Target, a NADAR family protein from Actinomycetes: MEGEVYPSVEHAYWALSAAEAADRTRIRQAPSAREARERGGRARRRADWPRLRLAVMAALLRAKFTQHPALAEVLVSTGEAPISYTGAAESPFWRDAPGGAGRNWTGRLLEVVRAELLLRRSGPVPP

Starting nanobody, with residues numbered sequentially along the chain: QVQLQESGGGLVQPGGSLRLSCAASGDVDSIYVMGWYRQAPGHQRELVAVKISDGRTKYTESVKGRFTISRDNARKMVYLQMNSLKPEDTAVYYCNAYDKDDIFRLGDPYEYWGQGTQVTVSS

Predicted starting complex, target first:
Amino acid sequence: MEGEVYPSVEHAYWALSAAEAADRTRIRQAPSAREARERGGRARRRADWPRLRLAVMAALLRAKFTQHPALAEVLVSTGEAPISYTGAAESPFWRDAPGGAGRNWTGRLLEVVRAELLLRRSGPVPP
Amino acid sequence: QVQLQESGGGLVQPGGSLRLSCAASGDVDSIYVMGWYRQAPGHQRELVAVKISDGRTKYTESVKGRFTISRDNARKMVYLQMNSLKPEDTAVYYCNAYDKDDIFRLGDPYEYWGQGTQVTVSS
């Protein structure tokens, strides 16, 4: 990321998505994740955001579980179970949706991070 | 909201034992994972032990075989039994908790911390 410190994944996601530096600052300074999302929704989006958002979210989720080792243990404990994200999201790209319409990238990325945590515990994969 | 309060710290000789307690109050039924962290002067806080509501536990390598985390659901307590204590175990020990939805939460996690209890291991 740009080396900025962010209070939550929501803060970082919306701040990094904003086209204007002033909007990034207002979002970073939001007193809560909900306010960051609200401020982020009003900001003009980077033109290249659709190309970047998946990689940005992956990095943010990795950082979350680095910062919260006890939560990393919970994530690993879910085994191989599919992870469905049904929370607030800007679009079905991020969430599961009724009738299978959503792409559930938040859940899919959590599954990737879960696997990455297990890989670190197993050590490097042999050649 | 959940409040956590640690107790049971103190001064002990190398090789001795202590049992730390963490009492939980408030909306305790939402707690899914509890853990013990410790912080020595000049060091970052580190995870020591984790107890997940499904029964699984994890320990950092330096305490395996010496420390045991356990939970008493009826009393809303979690414990850290510390045996064979070493001077390197000297630190402030903190109890911590998260609710089960925290792995999915993109906002700030619902994490709870106690104020800490001092453990000093010295000859």

None of these binders has been made or tested, so every structure and every effect on binding is a prediction.

## Candidate 1: I103L/E111Y

In the binder's CDR3, Ile103 lies against target Phe65, Leu71, Val74 and Leu75, and its backbone hydrogen-bonds to target Lys64. Binder Glu111 grazes target His68. What happens with leucine and tyrosine in their places?

Result: The candidate scores below the starting design. Leu103 keeps the hydrogen bond but leaves target Leu71, while Tyr111 settles against His68. These small shifts do not clearly explain the drop.

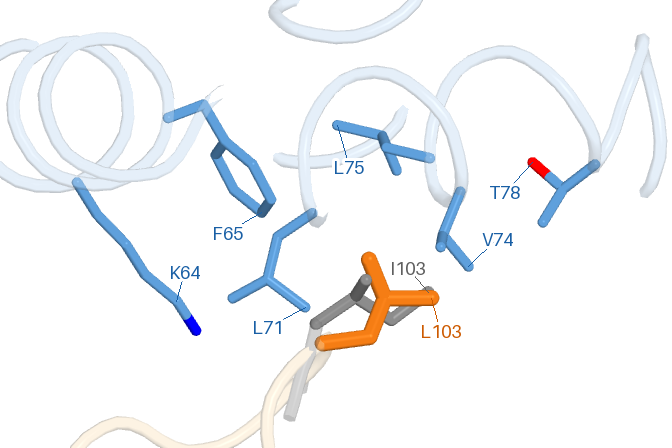
I103L beside target Phe65, Leu71, Val74 and Leu75, with the old side chain gray, the new one orange and target residues blue. Here and below, any dashes link polar atoms that lie close in one sampled model; only those that persist from model to model count as bonds in the text.

## Candidate 2: I52R/L106A

Binder Ile52, in CDR2, touches target Glu73 and Val74. In CDR3, Leu106 meets target Val9, Tyr85 and Thr106 and forms backbone-to-backbone hydrogen bonds with Val9 and Glu10. How do arginine at 52 and alanine at 106 fare?

Result: They score far below the start, and no reliable binding arrangement emerges. Alanine removes most of a hydrophobic side chain and arginine adds bulk and charge, so either could be responsible.

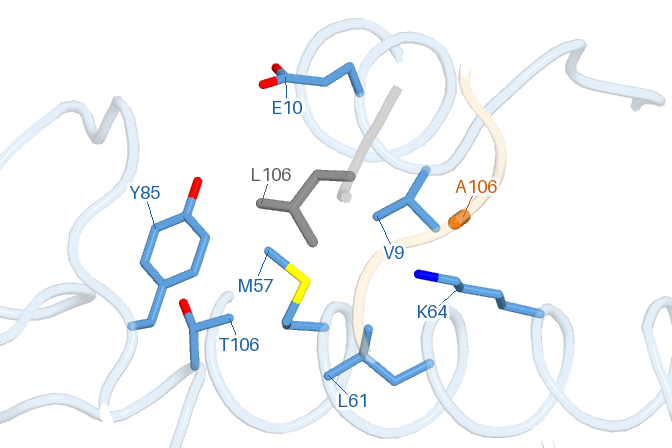
L106A overlaid on the earlier design's pose, near target Val9, Met57, Tyr85 and Thr106.

## Candidate 3: I103Y/G107T

Binder Ile103 occupies the hydrophobic patch around target Phe65 and Val74, while Gly107, also in CDR3, skims target Ser8, Glu10 and Ala33. What follows when they become tyrosine and threonine?

Result: This pair scores far below the start. The binder cannot be placed with confidence, so its contacts are unknown. Both replacements add bulk, which makes crowding a plausible cause.

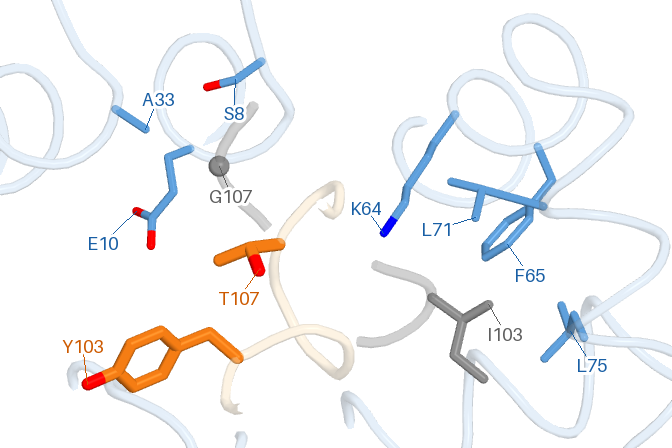
I103Y/G107T overlaid on the earlier design's pose, with target Ser8, Glu10, Phe65 and Leu71.

## Candidate 4: D102K/F104L

In the binder's CDR3, Asp102 touches target Leu71 and hydrogen-bonds through its backbone to Lys64, and Phe104 rests on target Ile83. What do lysine at 102 and leucine at 104 do?

Result: Together they score below the start. Lys102 only brushes target Lys64, and Leu104 meets Phe65 instead of Ile83. Binder Ile103 loses target Phe65 and Leu75, and binder Lys58 loses its salt bridge to target Glu73. A positive charge near Lys64 may unsettle the loop, though the leucine could too.

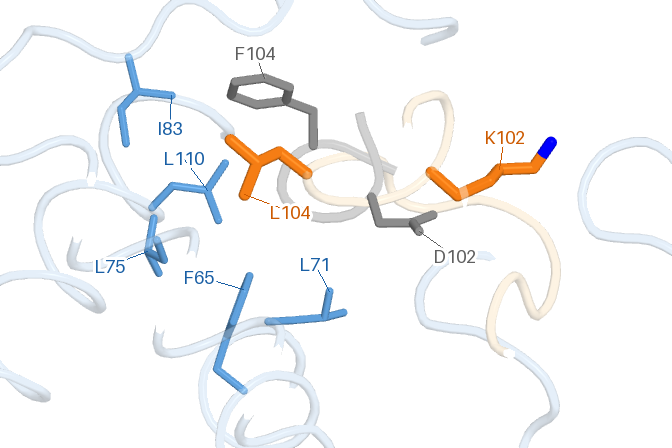
D102K/F104L with target Phe65, Leu71, Leu75 and Ile83.

## Candidate 5: R56N/L106V

Binder Arg56, in CDR2, lies against target Ser77, and binder Leu106 pairs its backbone with target Val9 and Glu10. What comes of shortening them to asparagine and valine?

Result: The design scores below the start. Asn56 hardly reaches Ser77. Val106 touches target Met57 and Tyr85 but lacks the backbone bonds, and binder Ile103 again loses target Phe65 and Leu75. Valine may seat the loop differently, although its effect is not isolated.

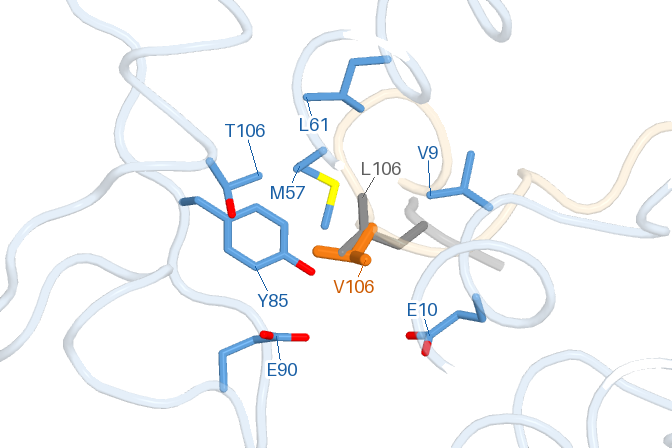
L106V among target Val9, Glu10, Met57 and Tyr85.

## Candidate 6: D102S

Binder Asp102 contacts target Leu71 and makes a backbone hydrogen bond to Lys64. What if it alone changes, to an uncharged serine?

Result: The candidate scores about level with the start, which remains the best design so far. Ser102 keeps both interactions, suggesting that they need no negative charge. Elsewhere, binder Glu111 gains a hydrogen bond to target His68, while the salt bridge to target Glu73 disappears.

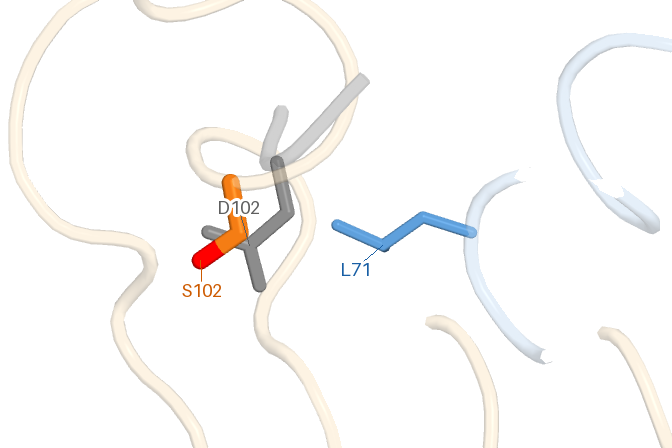
D102S next to target Leu71.

## Candidate 7: V50K/D54S

In the binder's CDR2, Val50 sits against target Ala70 and Glu73, and Asp54 makes glancing contact with target Ser77. How does the design respond to lysine at 50 and serine at 54?

Result: It scores far below the start, with no dependable model of the complex. Lysine might seem a partner for Glu73, but a long, charged side chain may not fit where valine meets the helix. Ser54 could also contribute.

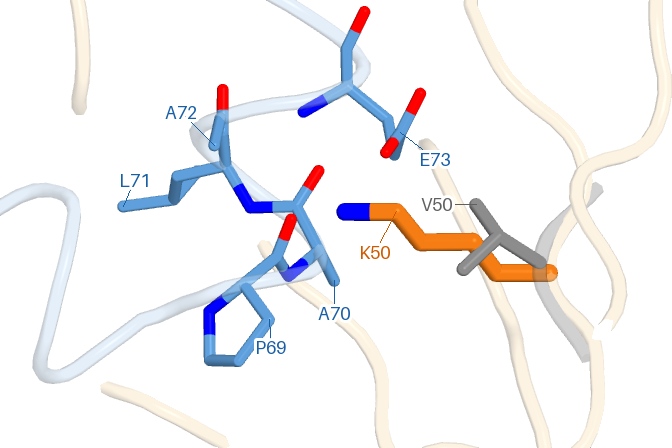
V50K overlaid on the earlier design's pose, beside target Pro69, Ala70 and Glu73.

## Candidate 8: I103V/R105G

Binder Ile103 and Arg105 both hydrogen-bond to target Lys64 through their backbones, and Ile103 also fills the neighboring hydrophobic patch. What is the effect of trimming them to valine and glycine?

Result: The pair scores about the same as the start and is not carried forward. Both backbone bonds survive. Val103 touches target Val74 and Leu75 but not Phe65 or Leu71, while binder Phe104 gains target Thr78 and binder Leu106 gains target Met57. The salt bridge to target Glu73 is lost, so gains and losses may cancel.

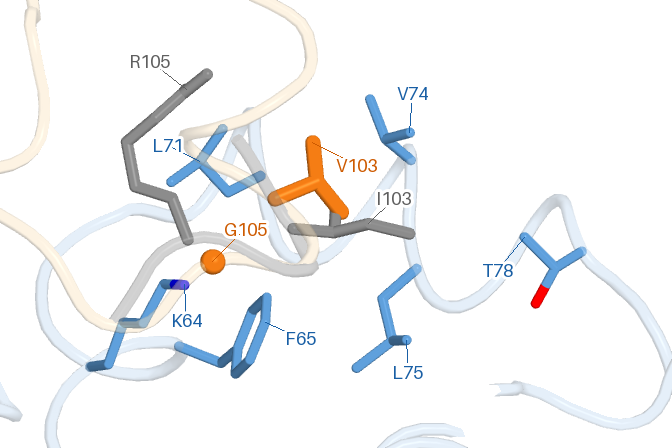
I103V/R105G with target Lys64, Phe65, Val74 and Leu75.

## Candidate 9: I103V

Binder Ile103 contacts target Phe65, Leu71, Val74 and Leu75. What does valine do here when binder Arg105 stays in place?

Result: It scores above the start, making this the best design so far. Val103 keeps the backbone bond to target Lys64 and touches Phe65, Val74 and Leu75, though not Leu71. The smaller branched side chain may fit the patch more comfortably. By comparison, glycine at 105 appears to offset this benefit in candidate 8, perhaps by loosening the loop.

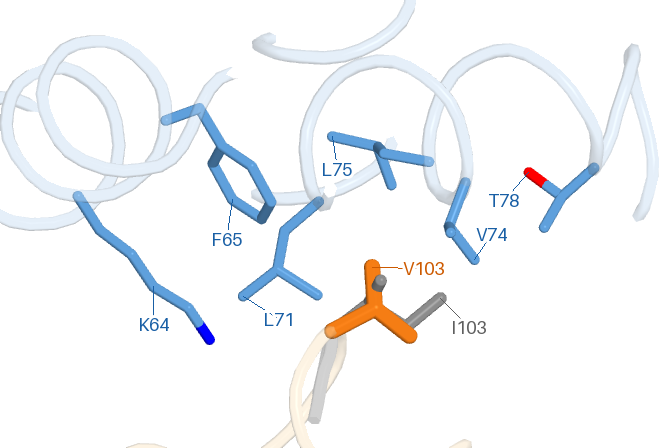
I103V facing target Phe65, Leu71, Val74 and Leu75.

## Candidate 10: Y98V/P109T

In the binder's CDR3, Tyr98 hydrogen-bonds to target His68 and lies against His68, Ala70 and Leu71, while Pro109 just reaches target Pro7. With I103V in place, how do valine at 98 and threonine at 109 compare?

Result: They score far below the best design so far. Val98 retains only target Leu71, and Thr109 grazes His68. Losing the tyrosine's ring and hydrogen bond is a likely cause, though removing proline may also relax the loop.

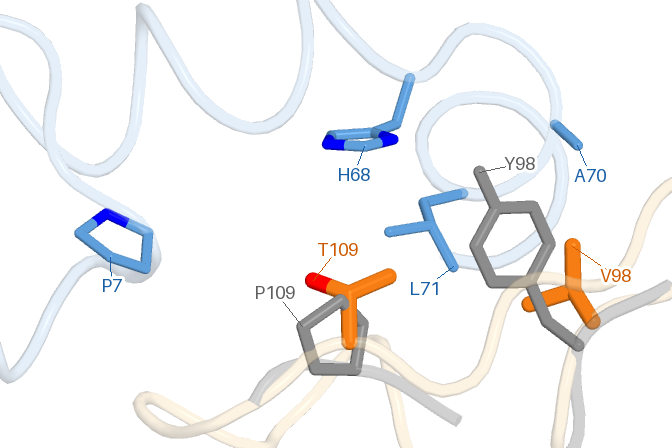
Y98V/P109T with target Pro7, His68, Ala70 and Leu71.

## Candidate 11: V33L/P109A

Binder Val33, in CDR1, touches target Val74, and binder Pro109 lightly meets target Pro7. What happens when they become leucine and alanine?

Result: This candidate scores far below the best design so far. Leu33 adds target Ala70, but binder Val50 loses that same contact, and Ala109 has no stable partner. Leucine may displace its neighbor, or the proline, also removed in candidate 10, may help to shape CDR3.

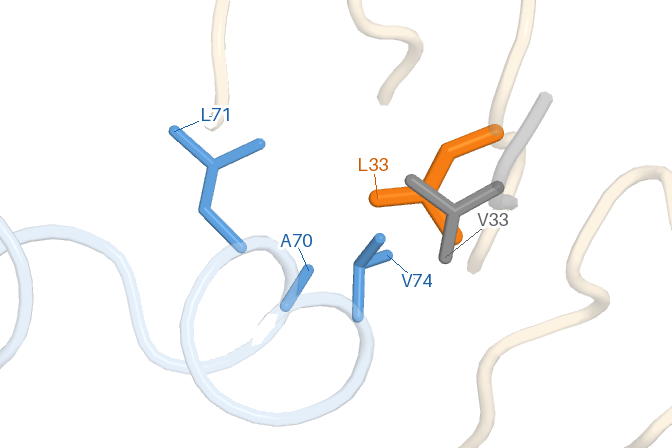
V33L near target Ala70, Leu71 and Val74.

## Candidate 12: D102G

Binder Asp102 touches target Leu71 and bonds to Lys64 through its backbone. What if glycine removes the side chain altogether?

Result: Glycine scores below the best design so far. The backbone bond persists, but the Leu71 contact goes, and binder Asp108 loses target Ser32 and Ala33. Since serine is tolerated in candidate 6, a side chain here probably helps by meeting Leu71 and restraining the loop.

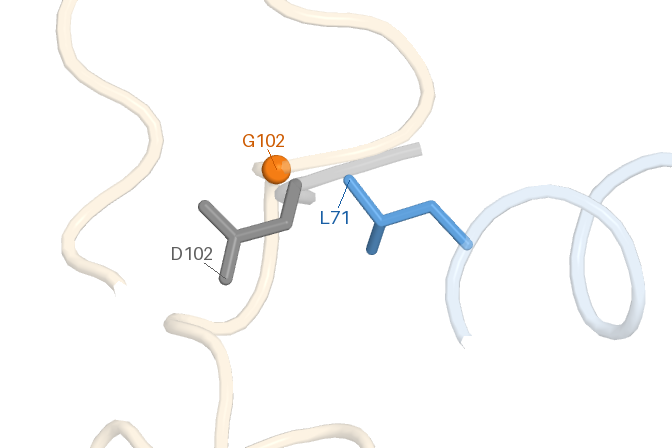
D102G beside target Leu71.

## Candidate 13: D102T/R105S

Binder Asp102 and Arg105 each make a backbone hydrogen bond to target Lys64, with Asp102 also against Leu71. Where do threonine at 102 and serine at 105 leave the design?

Result: It scores above candidate 9 and becomes the best design so far. The new residues preserve those interactions, while binder Leu106 gains contact with target Glu10 and Met57, and framework Leu47 with target Ala70. Small, neutral side chains may let CDR3 settle more closely, but neither replacement can be credited alone.

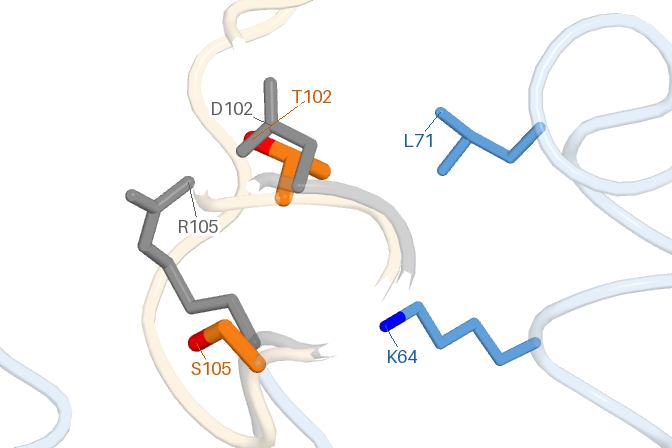
D102T/R105S with target Lys64 and Leu71.

## Candidate 14: T102Q/V103Q

Binder Thr102 now touches target Leu71, and Val103 meets target Phe65, Leu71 and Val74. Both backbones bond to target Lys64. What does glutamine at both positions bring?

Result: The pair scores far below the best design so far. Gln102 keeps threonine's interactions, whereas Gln103 loses Leu71 and the Lys64 bond. A polar amide probably suits the hydrophobic patch poorly, though the two replacements are not separated.

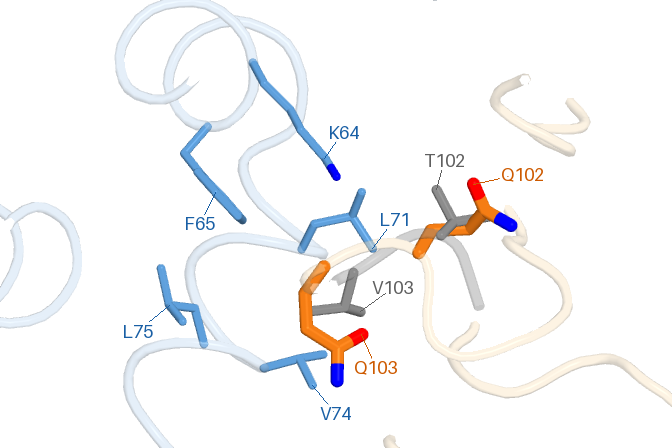
T102Q/V103Q with target Lys64, Phe65, Leu71 and Val74.

## Candidate 15: L106F

Binder Leu106 nestles among target Val9, Glu10, Met57, Tyr85 and Thr106, with backbone bonds to Val9 and Glu10. How does phenylalanine fare in this pocket?

Result: On its own, it scores far below the best design so far. Phe106 keeps those neighbors and adds target Leu61, but loses the backbone bond to Val9. The ring likely pushes the backbone out of alignment, at a cost that extra hydrophobic contact does not repay.

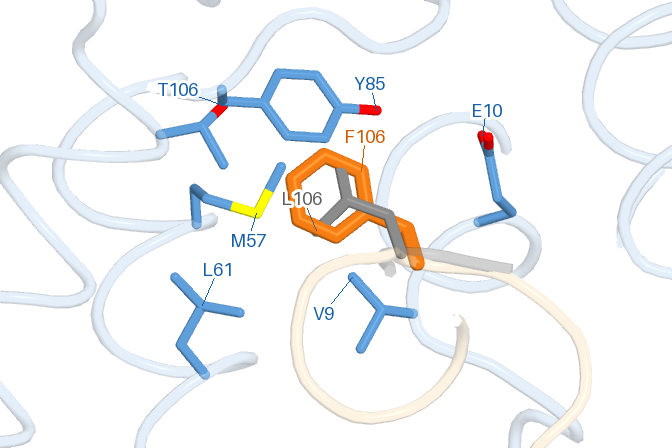
L106F among target Val9, Glu10, Met57, Leu61 and Tyr85.

## Candidate 16: D29S/K58R

Binder Asp29, in CDR1, has no lasting contact with the target. Lys58, in CDR2, touches target Glu73, at this stage without a salt bridge. What changes with serine at 29 and arginine at 58?

Result: The candidate scores above the best design so far, and both replacements are kept. Arg58 forms a salt bridge with Glu73 despite the nearby positive charge of target Arg121, while Ser29 has no steady partner. Arginine's longer reach and broad charged group may explain the gain, but a contribution from serine cannot be excluded.

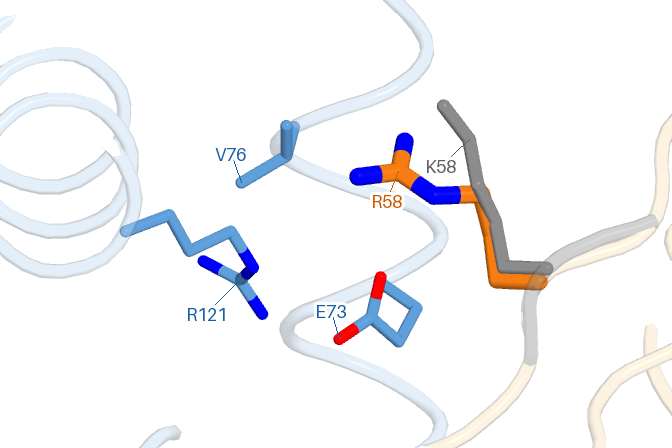
K58R with target Glu73, Val76 and Arg121.

## Candidate 17: Y32F/T102D

Binder Tyr32, in CDR1, rests on target Val74, and binder Thr102 contacts target Leu71 and bonds to Lys64. What follows from removing the tyrosine's hydroxyl and restoring aspartate at 102?

Result: These replacements score far below the best design so far. Phe32 and Asp102 keep the same partners, so the contacts do not explain the fall.

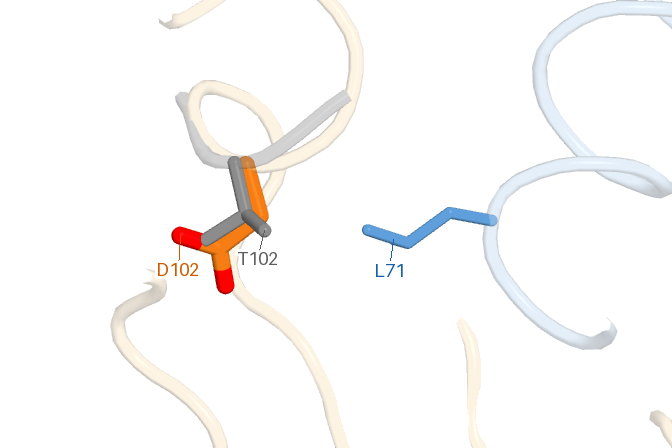
T102D next to target Leu71.

## The final design

Candidate 16 is the best overall. It carries D29S/K58R/D102T/I103V/R105S, scores far above the start and has a confidently predicted interface.

Final sequence: QVQLQESGGGLVQPGGSLRLSCAASGDVSSIYVMGWYRQAPGHQRELVAVKISDGRTRYTESVKGRFTISRDNARKMVYLQMNSLKPEDTAVYYCNAYDKDTVFSLGDPYEYWGQGTQVTVSS

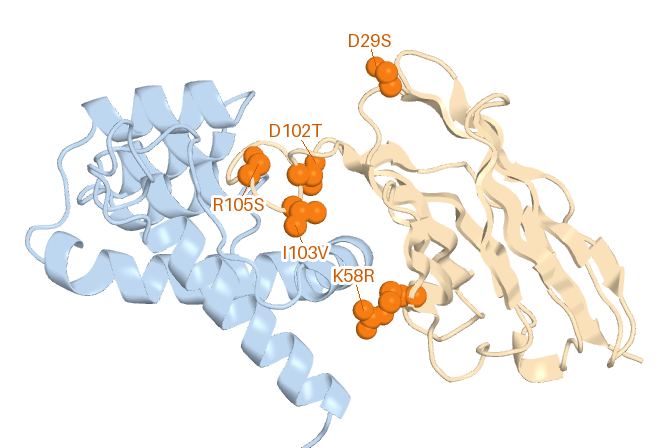
The final complex, with the target pale blue, the binder pale orange and side chains that differ from the start as orange spheres.

## What this target wants

The predictions favor a CDR3 whose backbone hydrogen-bonds to target Lys64, Val9 and Glu10, with hydrophobic side chains of closely matched size. On the binder, that means valine at 103 for the patch around target Phe65 and Val74, and leucine at 106 for the pocket by target Met57 and Tyr85. Small, neutral threonine and serine are favored as a pair at binder positions 102 and 105.

Along the target stretch from His68 to Ser77, the favored binder keeps Tyr98 for target His68, and Tyr32, Val33, Val50 and Ile52 against the helix. Framework Tyr37 and Leu47 cover target Pro69 and Ala70, while binder Arg56 and Arg58 reach target Ser77 and Glu73, respectively.

In the binder, the predictions most directly disfavor phenylalanine at 106 and glycine at 102. With less certainty, because the replacements come in pairs, they also argue against shrinking Leu106 or Tyr98, placing large or polar residues at 103, adding positive charge at 50, 52 or 102, and removing Pro109.